# Tuning an antibody Fv against a bacterial thioredoxin family protein

The surface in question was a patch of loops on a bacterial thioredoxin family protein, bordered by short stretches of helix and the edge of a sheet. It mixed tyrosines with acidic and basic side chains, and the binder covering it was an antibody Fv.

Target sequence: MKEVKLFMFDGCPHCRRAQELIDAILAEHPEYARVPLTVIDERLHPEVADQHDYYYVPTLFVGGEKLMEGAPSREAIEKVFARAVEA

Starting Fv: VH: QVQLQESGPGLVKPSETLSLTCTVSGGSINWKRHARTWIRQSPGKGLEWIGHIIGGRSPNYNPSLKSRLTISIDTSKTQFSLKLSSVTAADTAIYYCVRDSSNGEEHIWGQGTMVTVSS VL: DIQMTQSPSSLSASVGDRVTITCQASQDITYDLNWYQQKPGKAPKLLIYDEETLQTGVPSRFSGSGSGTDFTFTISSLQPEDIATYFCQHHLIKYWAFGGGTKVEIK

Numbering runs sequentially along each chain. All structures and outcomes here were computed, and none was tested at the bench. Each candidate was built on the working design, meaning the best one so far, and compared with it.

## 1. Heavy G55->S / heavy G104->I / light L92->N

Heavy G55 in CDR-H2 grazed target D53, heavy G104 in CDR-H3 had no stable contact, and light L92 in CDR-L3 hydrogen-bonded through its backbone to target Y56. The predicted binding outcome, relative to the starting Fv, was a gain, and this became the working design.

The new side chains only brushed the target. Nearby, however, light D32 gained a hydrogen bond to target Y56 and packing on H14, while light D50 settled against target P13. Better seating of the light chain may have outweighed some lost heavy-chain contacts, though no single mutation could be credited.

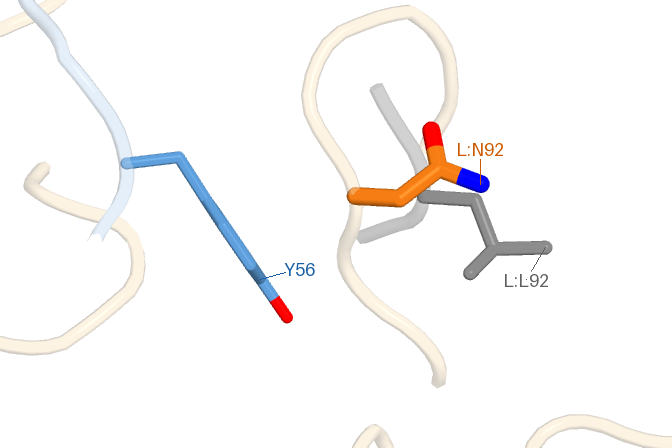
Light L92->N beside target Y56, with the old side chain gray, the new one orange and the target blue. Only one of the repeated predictions is pictured each time, with dashes for its possible hydrogen bonds; the text counts only contacts that most of the models share.

## 2. Heavy S55->N / heavy D100->S / light Y31->F

Heavy S55 skimmed target D53, heavy D100 in CDR-H3 hydrogen-bonded to target Y55, and light Y31 in CDR-L1 rested on target P13 and H14. In complex with the target, this variant was predicted to reduce affinity.

Heavy N55 added a hydrogen bond to target D53, and the other replacements kept their predecessors' contacts, but light H91 lost its bond to target Y55. Serine may have been a poorer partner than charged aspartate for that tyrosine, although the mutations were not separated.

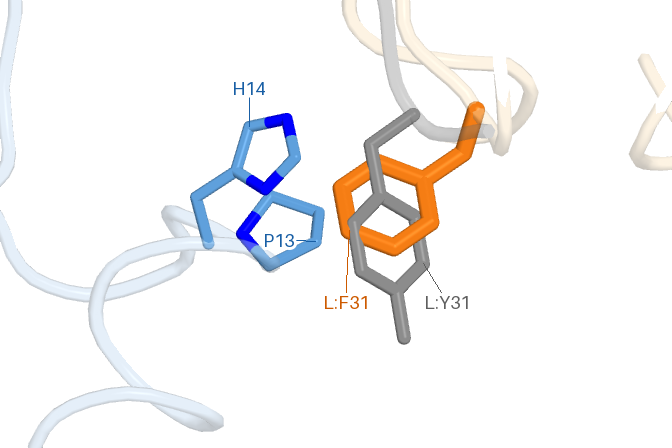
Light Y31->F with target P13 and H14.

## 3. Heavy K32->G

Heavy K32 in CDR-H1 lay lightly along target D50 through Y54. When glycine was introduced, the modelled complex was much weaker.

Glycine made no lasting contact. Removing the lysine took a positive charge away from target D50 and D53 and probably loosened the loop, either of which could matter more than such faint contacts suggested.

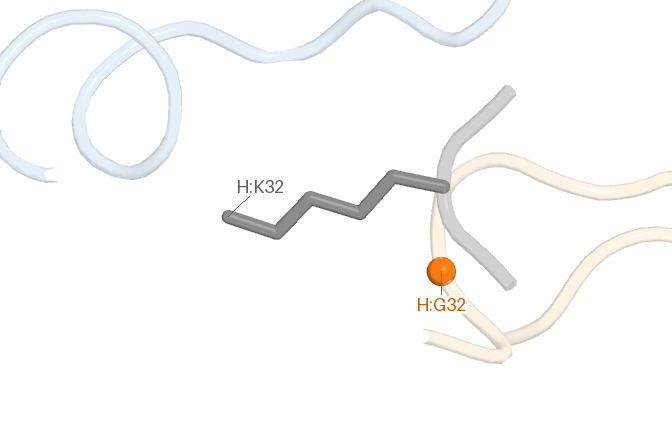
Heavy K32->G, with the old binder laid onto the new pose and no target residue near enough to draw.

## 4. Heavy A35->Y / heavy D100->F / heavy N103->F

Heavy A35 and D100 met target Y55 by packing and hydrogen bonding, respectively, while heavy N103 in CDR-H3 bonded to the backbone of target V57. Against the working design, the computed outcome was a large loss.

No reliable binding pose emerged, so the new contacts could not be read. Several aromatic rings together plausibly overfilled the space, and phenylalanine could not replace the side-chain hydrogen bonds.

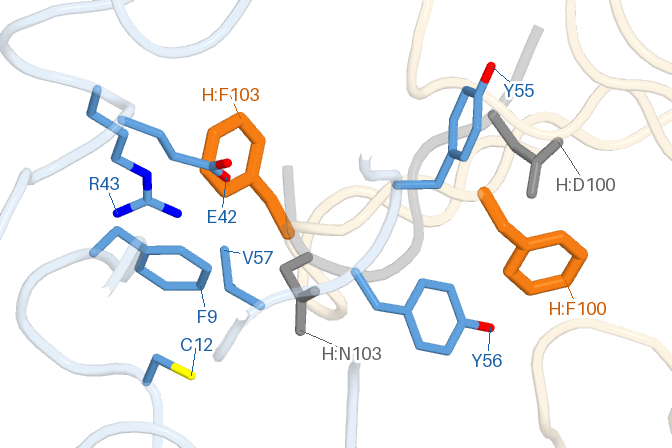
Heavy N103->F and D100->F near target F9, E42, R43, Y55, Y56 and V57.

## 5. Heavy A35->M

Heavy A35, at the end of CDR-H1, sat against target Y55. The methionine variant was predicted to cut affinity sharply.

Methionine reached both target Y55 and Y56, but the hydrogen bonds from light H91 and D32 to those tyrosines disappeared. The extra bulk probably nudged the rings away from their partners, consistent with the tyrosine tried here in candidate 4.

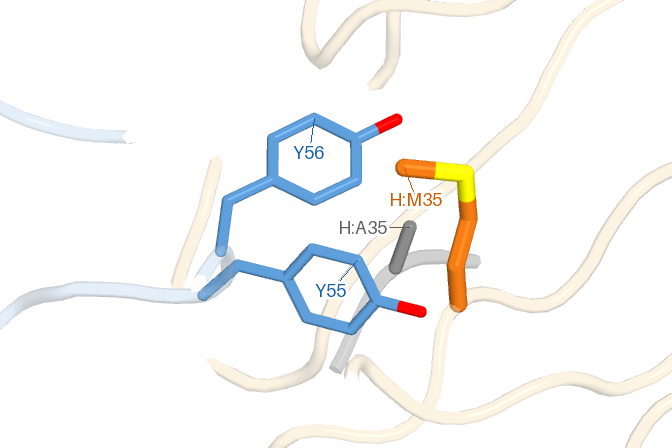
Heavy A35->M against target Y55 and Y56.

## 6. Heavy R33->K / heavy G56->K

Heavy R33 in CDR-H1 formed salt bridges with target E42 and D50 and leaned on A49 and Y54. Heavy G56 in CDR-H2 had no regular partner. With both lysines in place, the predicted complex was weaker.

Heavy K33 kept the packing but traded the salt bridges for hydrogen bonds to the target backbone at A49, H52 and Y54. Heavy K56 found nothing to hold. The lost charge pairing was the likelier cause, though this candidate did not isolate it.

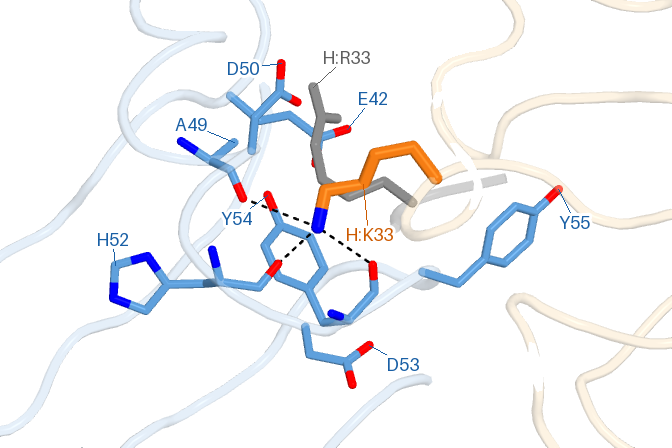
Heavy R33->K among target E42, A49, D50, H52 and Y54.

## 7. Heavy S102->Y

Heavy S102 in CDR-H3 touched target Y55 and Y56 and hydrogen-bonded to the Y55 backbone. The expected outcome for binding was a loss.

Tyrosine packed against target F9, Y56 and V57 but gave up the backbone bond. This position seemed to suit a small polar group able to approach the target's main chain closely.

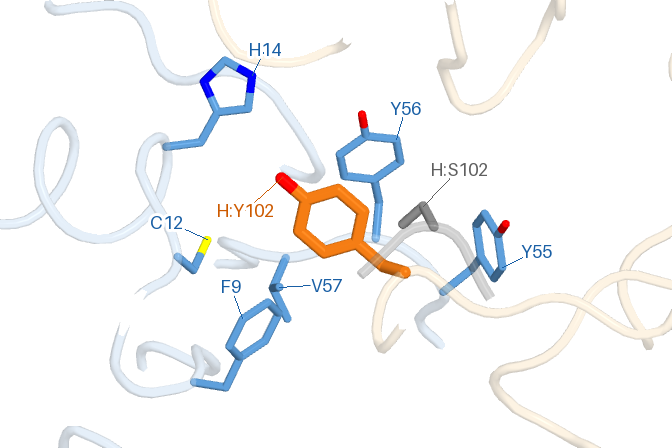
Heavy S102->Y near target F9, Y55, Y56 and V57.

## 8. Heavy R33->K / heavy R57->T

Heavy R33 bridged target E42 and D50. Heavy R57 in CDR-H2 paired with target E69, close to the like-charged K66. This variant was computed to be strongly affinity-reducing.

The Fv had no trustworthy pose on the target. Removing both arginines may have stripped away too much charge anchoring, but their shares could not be distinguished.

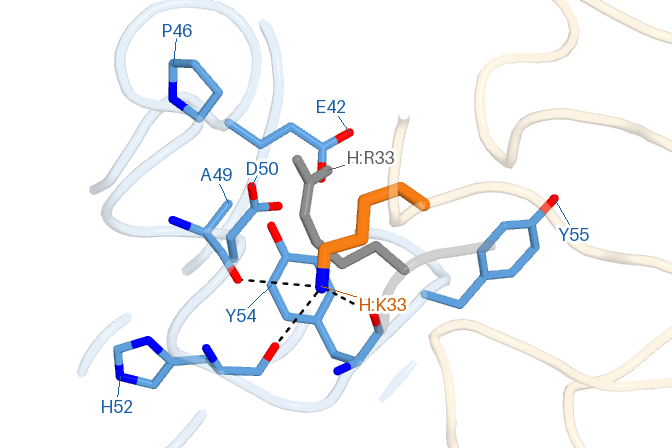
Heavy R33->K near target E42, A49, D50 and Y54.

## 9. Heavy N103->R

Heavy N103 hydrogen-bonded to the backbone of target V57. When arginine was introduced, the predicted complex was tighter, and the mutation joined the working design.

Heavy R103 formed a salt bridge with target E42 and packed along F9, E42 and R43. Heavy S102 took over the V57 backbone bond, and new salt bridges linked heavy E105 to target R43 and heavy R57 to target D53. Arginine's reach and charge apparently outweighed repulsion from target R43.

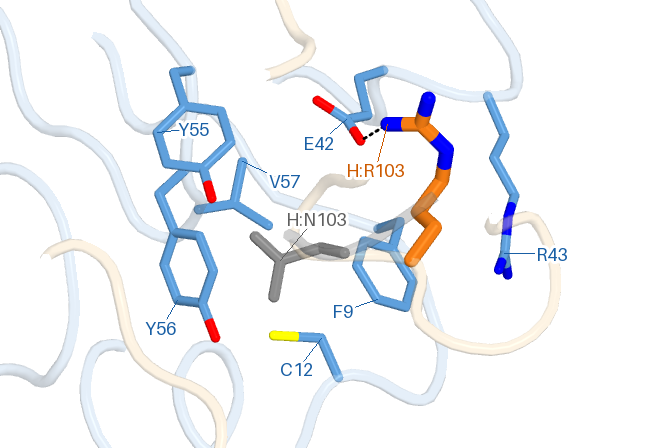
Heavy N103->R with target F9, E42, R43 and V57.

## 10. Light I93->R

Light I93 in CDR-L3 nestled against target Y55, Y56 and E69. Compared with the updated working design, the predicted result was a heavy loss.

The Fv shifted, and light R93 paired with target E42, near R43, while still touching the tyrosines. Heavy H52 came off target Y55, and heavy S102 lost its hold on target Y56 and V57. The new charge perhaps competed for an acid already served by heavy R33 and R103.

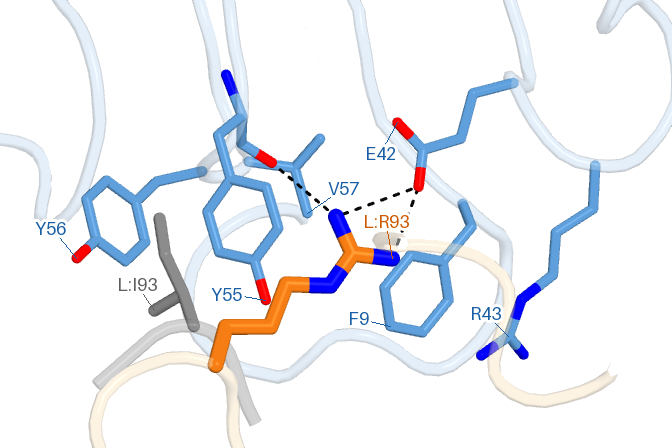
Light I93->R near target F9, E42, R43, Y55 and Y56, with the old binder laid onto the new pose.

## 11. Heavy H34->I / heavy G56->K

Heavy H34 in CDR-H1 only grazed target Y55, and heavy G56 made no persistent contact. This variant was predicted to lower affinity greatly.

Neither replacement added a contact, yet heavy H52 and S102 again lost their grip on target Y55 through V57. Altered loop shape was a possible cause, but the mutated residues' own contacts did not explain the result.

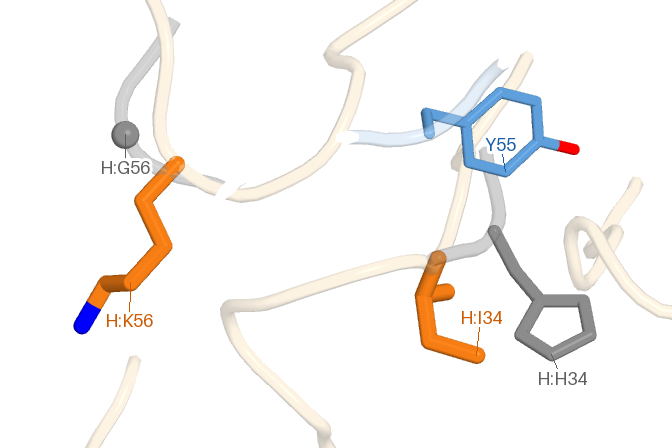
Heavy H34->I and G56->K with target Y55.

## 12. Heavy R33->K

Heavy R33 still linked target E42 and D50 while packing on A49 and Y54. With lysine introduced alone, the modelled complex was far weaker.

The lysine again turned to the target backbone, and heavy R103 picking up target D50 did not compensate. Charge alone was evidently insufficient: arginine's longer reach and broad guanidinium group probably let it span acids that lysine could not.

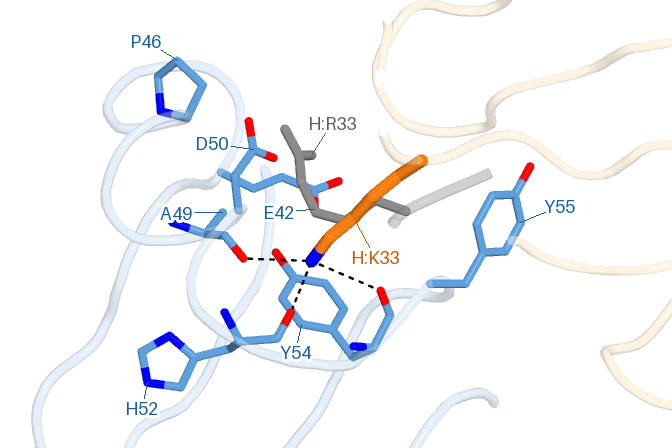
Heavy R33->K with target E42, A49, D50, H52 and Y54.

## 13. Heavy H34->I / heavy R57->T

Heavy H34 brushed target Y55, while heavy R57 now paired with target D53 and E69. The computed binding outcome was a steep loss.

Heavy I34 remained marginal, heavy T57 lost touch with the target, and the pose moved. Threonine was probably too short, besides being uncharged, to hold those acids. Still, heavy H34->I had also appeared in unfavorable candidate 11, so the blame could be shared.

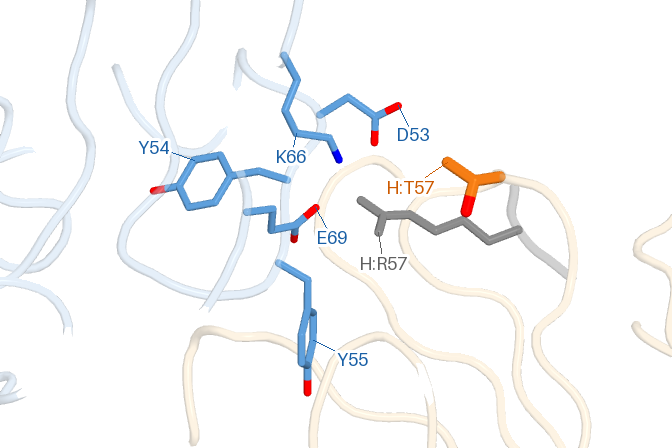
Heavy R57->T near target D53, K66 and E69.

## 14. Heavy S58->I / heavy E105->D

Heavy S58 in CDR-H2 had no consistent target contact, and heavy E105 in CDR-H3 formed a salt bridge with target R43. The variant was predicted to enhance affinity, and both mutations were carried forward.

Heavy D105 kept the salt bridge, and heavy I58 stayed off the target. A shorter acid might have held the pairing with less flexibility, but the unchanged contacts explained little, and neither mutation was tested alone.

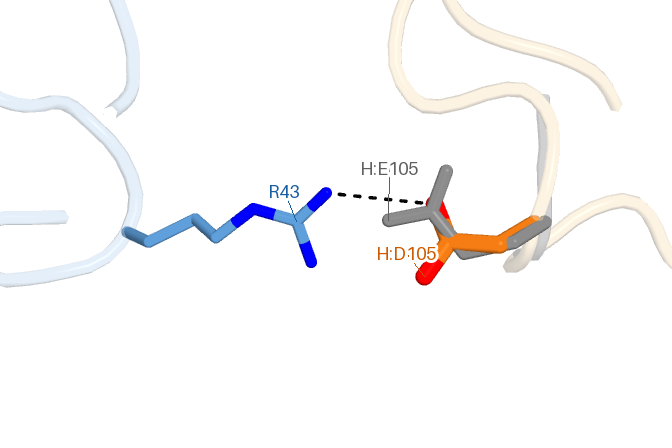
Heavy E105->D beside target R43.

## 15. Heavy W31->S

Heavy W31 in CDR-H1 did not engage the target steadily. When serine replaced it, the predicted complex was much weaker.

Serine made no contact either, but neighboring heavy K32 slipped off target D50 and heavy H52 off target Y55. The tryptophan may have braced the loops from within the Fv.

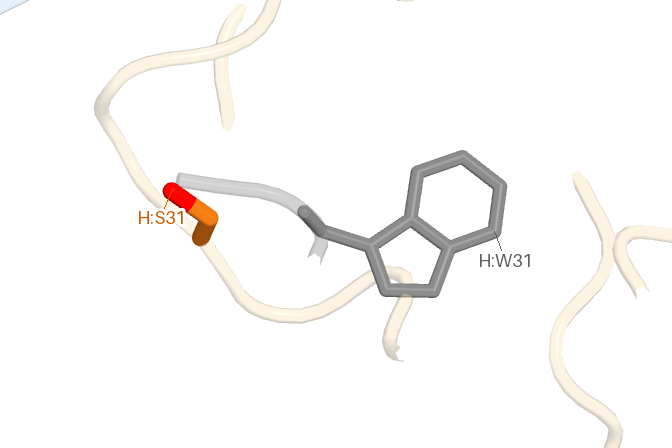
Heavy W31->S, with no target residue close enough to show.

## 16. Heavy N30->S / heavy S102->R / light Y31->D

Heavy N30 in CDR-H1 had no firm contact by this point. Heavy S102 touched target Y56 and bonded to the V57 backbone, and light Y31 covered target P13 and H14. The expected outcome was a large loss.

The pose changed. Heavy S30 stayed unengaged, heavy R102 packed on target Y55 without the backbone bond, and light D31 exchanged ring packing for a hydrogen bond to target H14. Bulk at heavy 102 echoed candidate 7, though losing the light-chain ring may also have hurt.

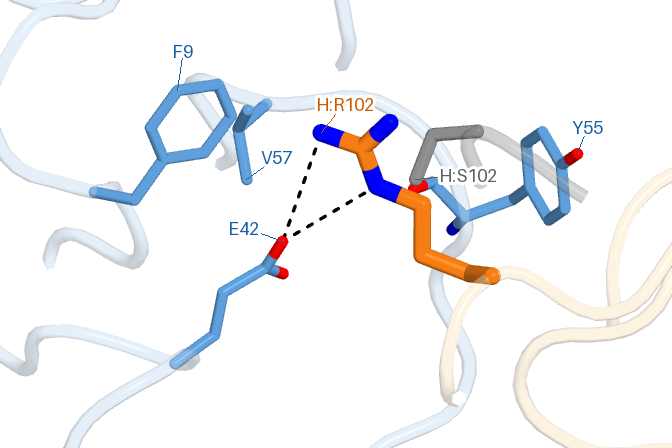
Heavy S102->R near target F9, E42, Y55 and V57, with the old binder laid onto the new pose.

## 17. Heavy R33->K

In the working design from candidate 14, heavy R33 retained its salt bridges to target E42 and D50. The lysine variant was predicted to be markedly affinity-reducing.

This time lysine merely skimmed target D50 and Y55. The salt bridges vanished as before, reinforcing the inference that arginine's shape mattered here.

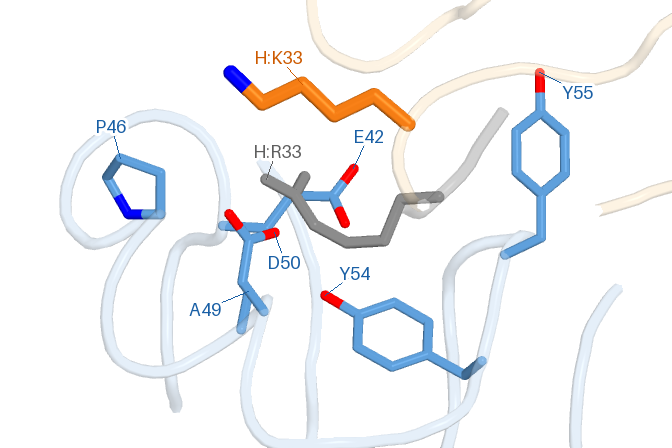
Heavy R33->K near target E42, D50 and Y55.

## The best design and what the target wanted

Candidate 14 was the best overall, with a confidently modelled interface and far better predicted binding than the starting Fv. It carried heavy G55->S / S58->I / N103->R / G104->I / E105->D and light L92->N.

Final Fv: VH: QVQLQESGPGLVKPSETLSLTCTVSGGSINWKRHARTWIRQSPGKGLEWIGHIISGRIPNYNPSLKSRLTISIDTSKTQFSLKLSSVTAADTAIYYCVRDSSRIDEHIWGQGTMVTVSS VL: DIQMTQSPSSLSASVGDRVTITCQASQDITYDLNWYQQKPGKAPKLLIYDEETLQTGVPSRFSGSGSGTDFTFTISSLQPEDIATYFCQHHNIKYWAFGGGTKVEIK

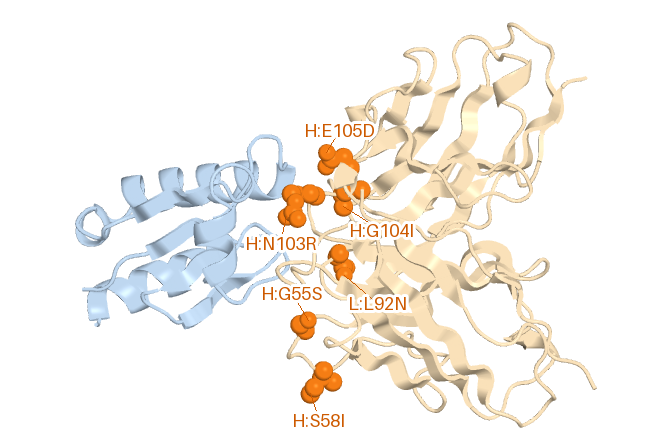
The final complex, with the target pale blue, the binder pale orange and side chains differing from the start as orange spheres.

The predictions favored a close fit around target Y55 and Y56: small alanine at heavy 35, small polar serine at heavy 102 and nonpolar isoleucine at light 93. Heavy H52 and I54 supplied further packing, and heavy D100 and light H91 supplied hydrogen bonds. Beside this center, light Y31, D32 and D50 covered target P13 and H14.

Around the rim, they favored matched charges. Arginine at heavy 33 for target E42 and D50, and at heavy 103 for E42, had the clearest support, along with lysine at heavy 32 near target D50. Heavy R57 paired with target E69, and heavy D105 and E106 with target R43, though their individual contributions were not isolated.

The predictions argued against crowding the tyrosines, putting arginine at light 93, treating lysine as a substitute for heavy R33, or trimming heavy W31 just because it stayed off the target. New contacts often came at the cost of existing ones, so the fit of the whole interface was the better guide.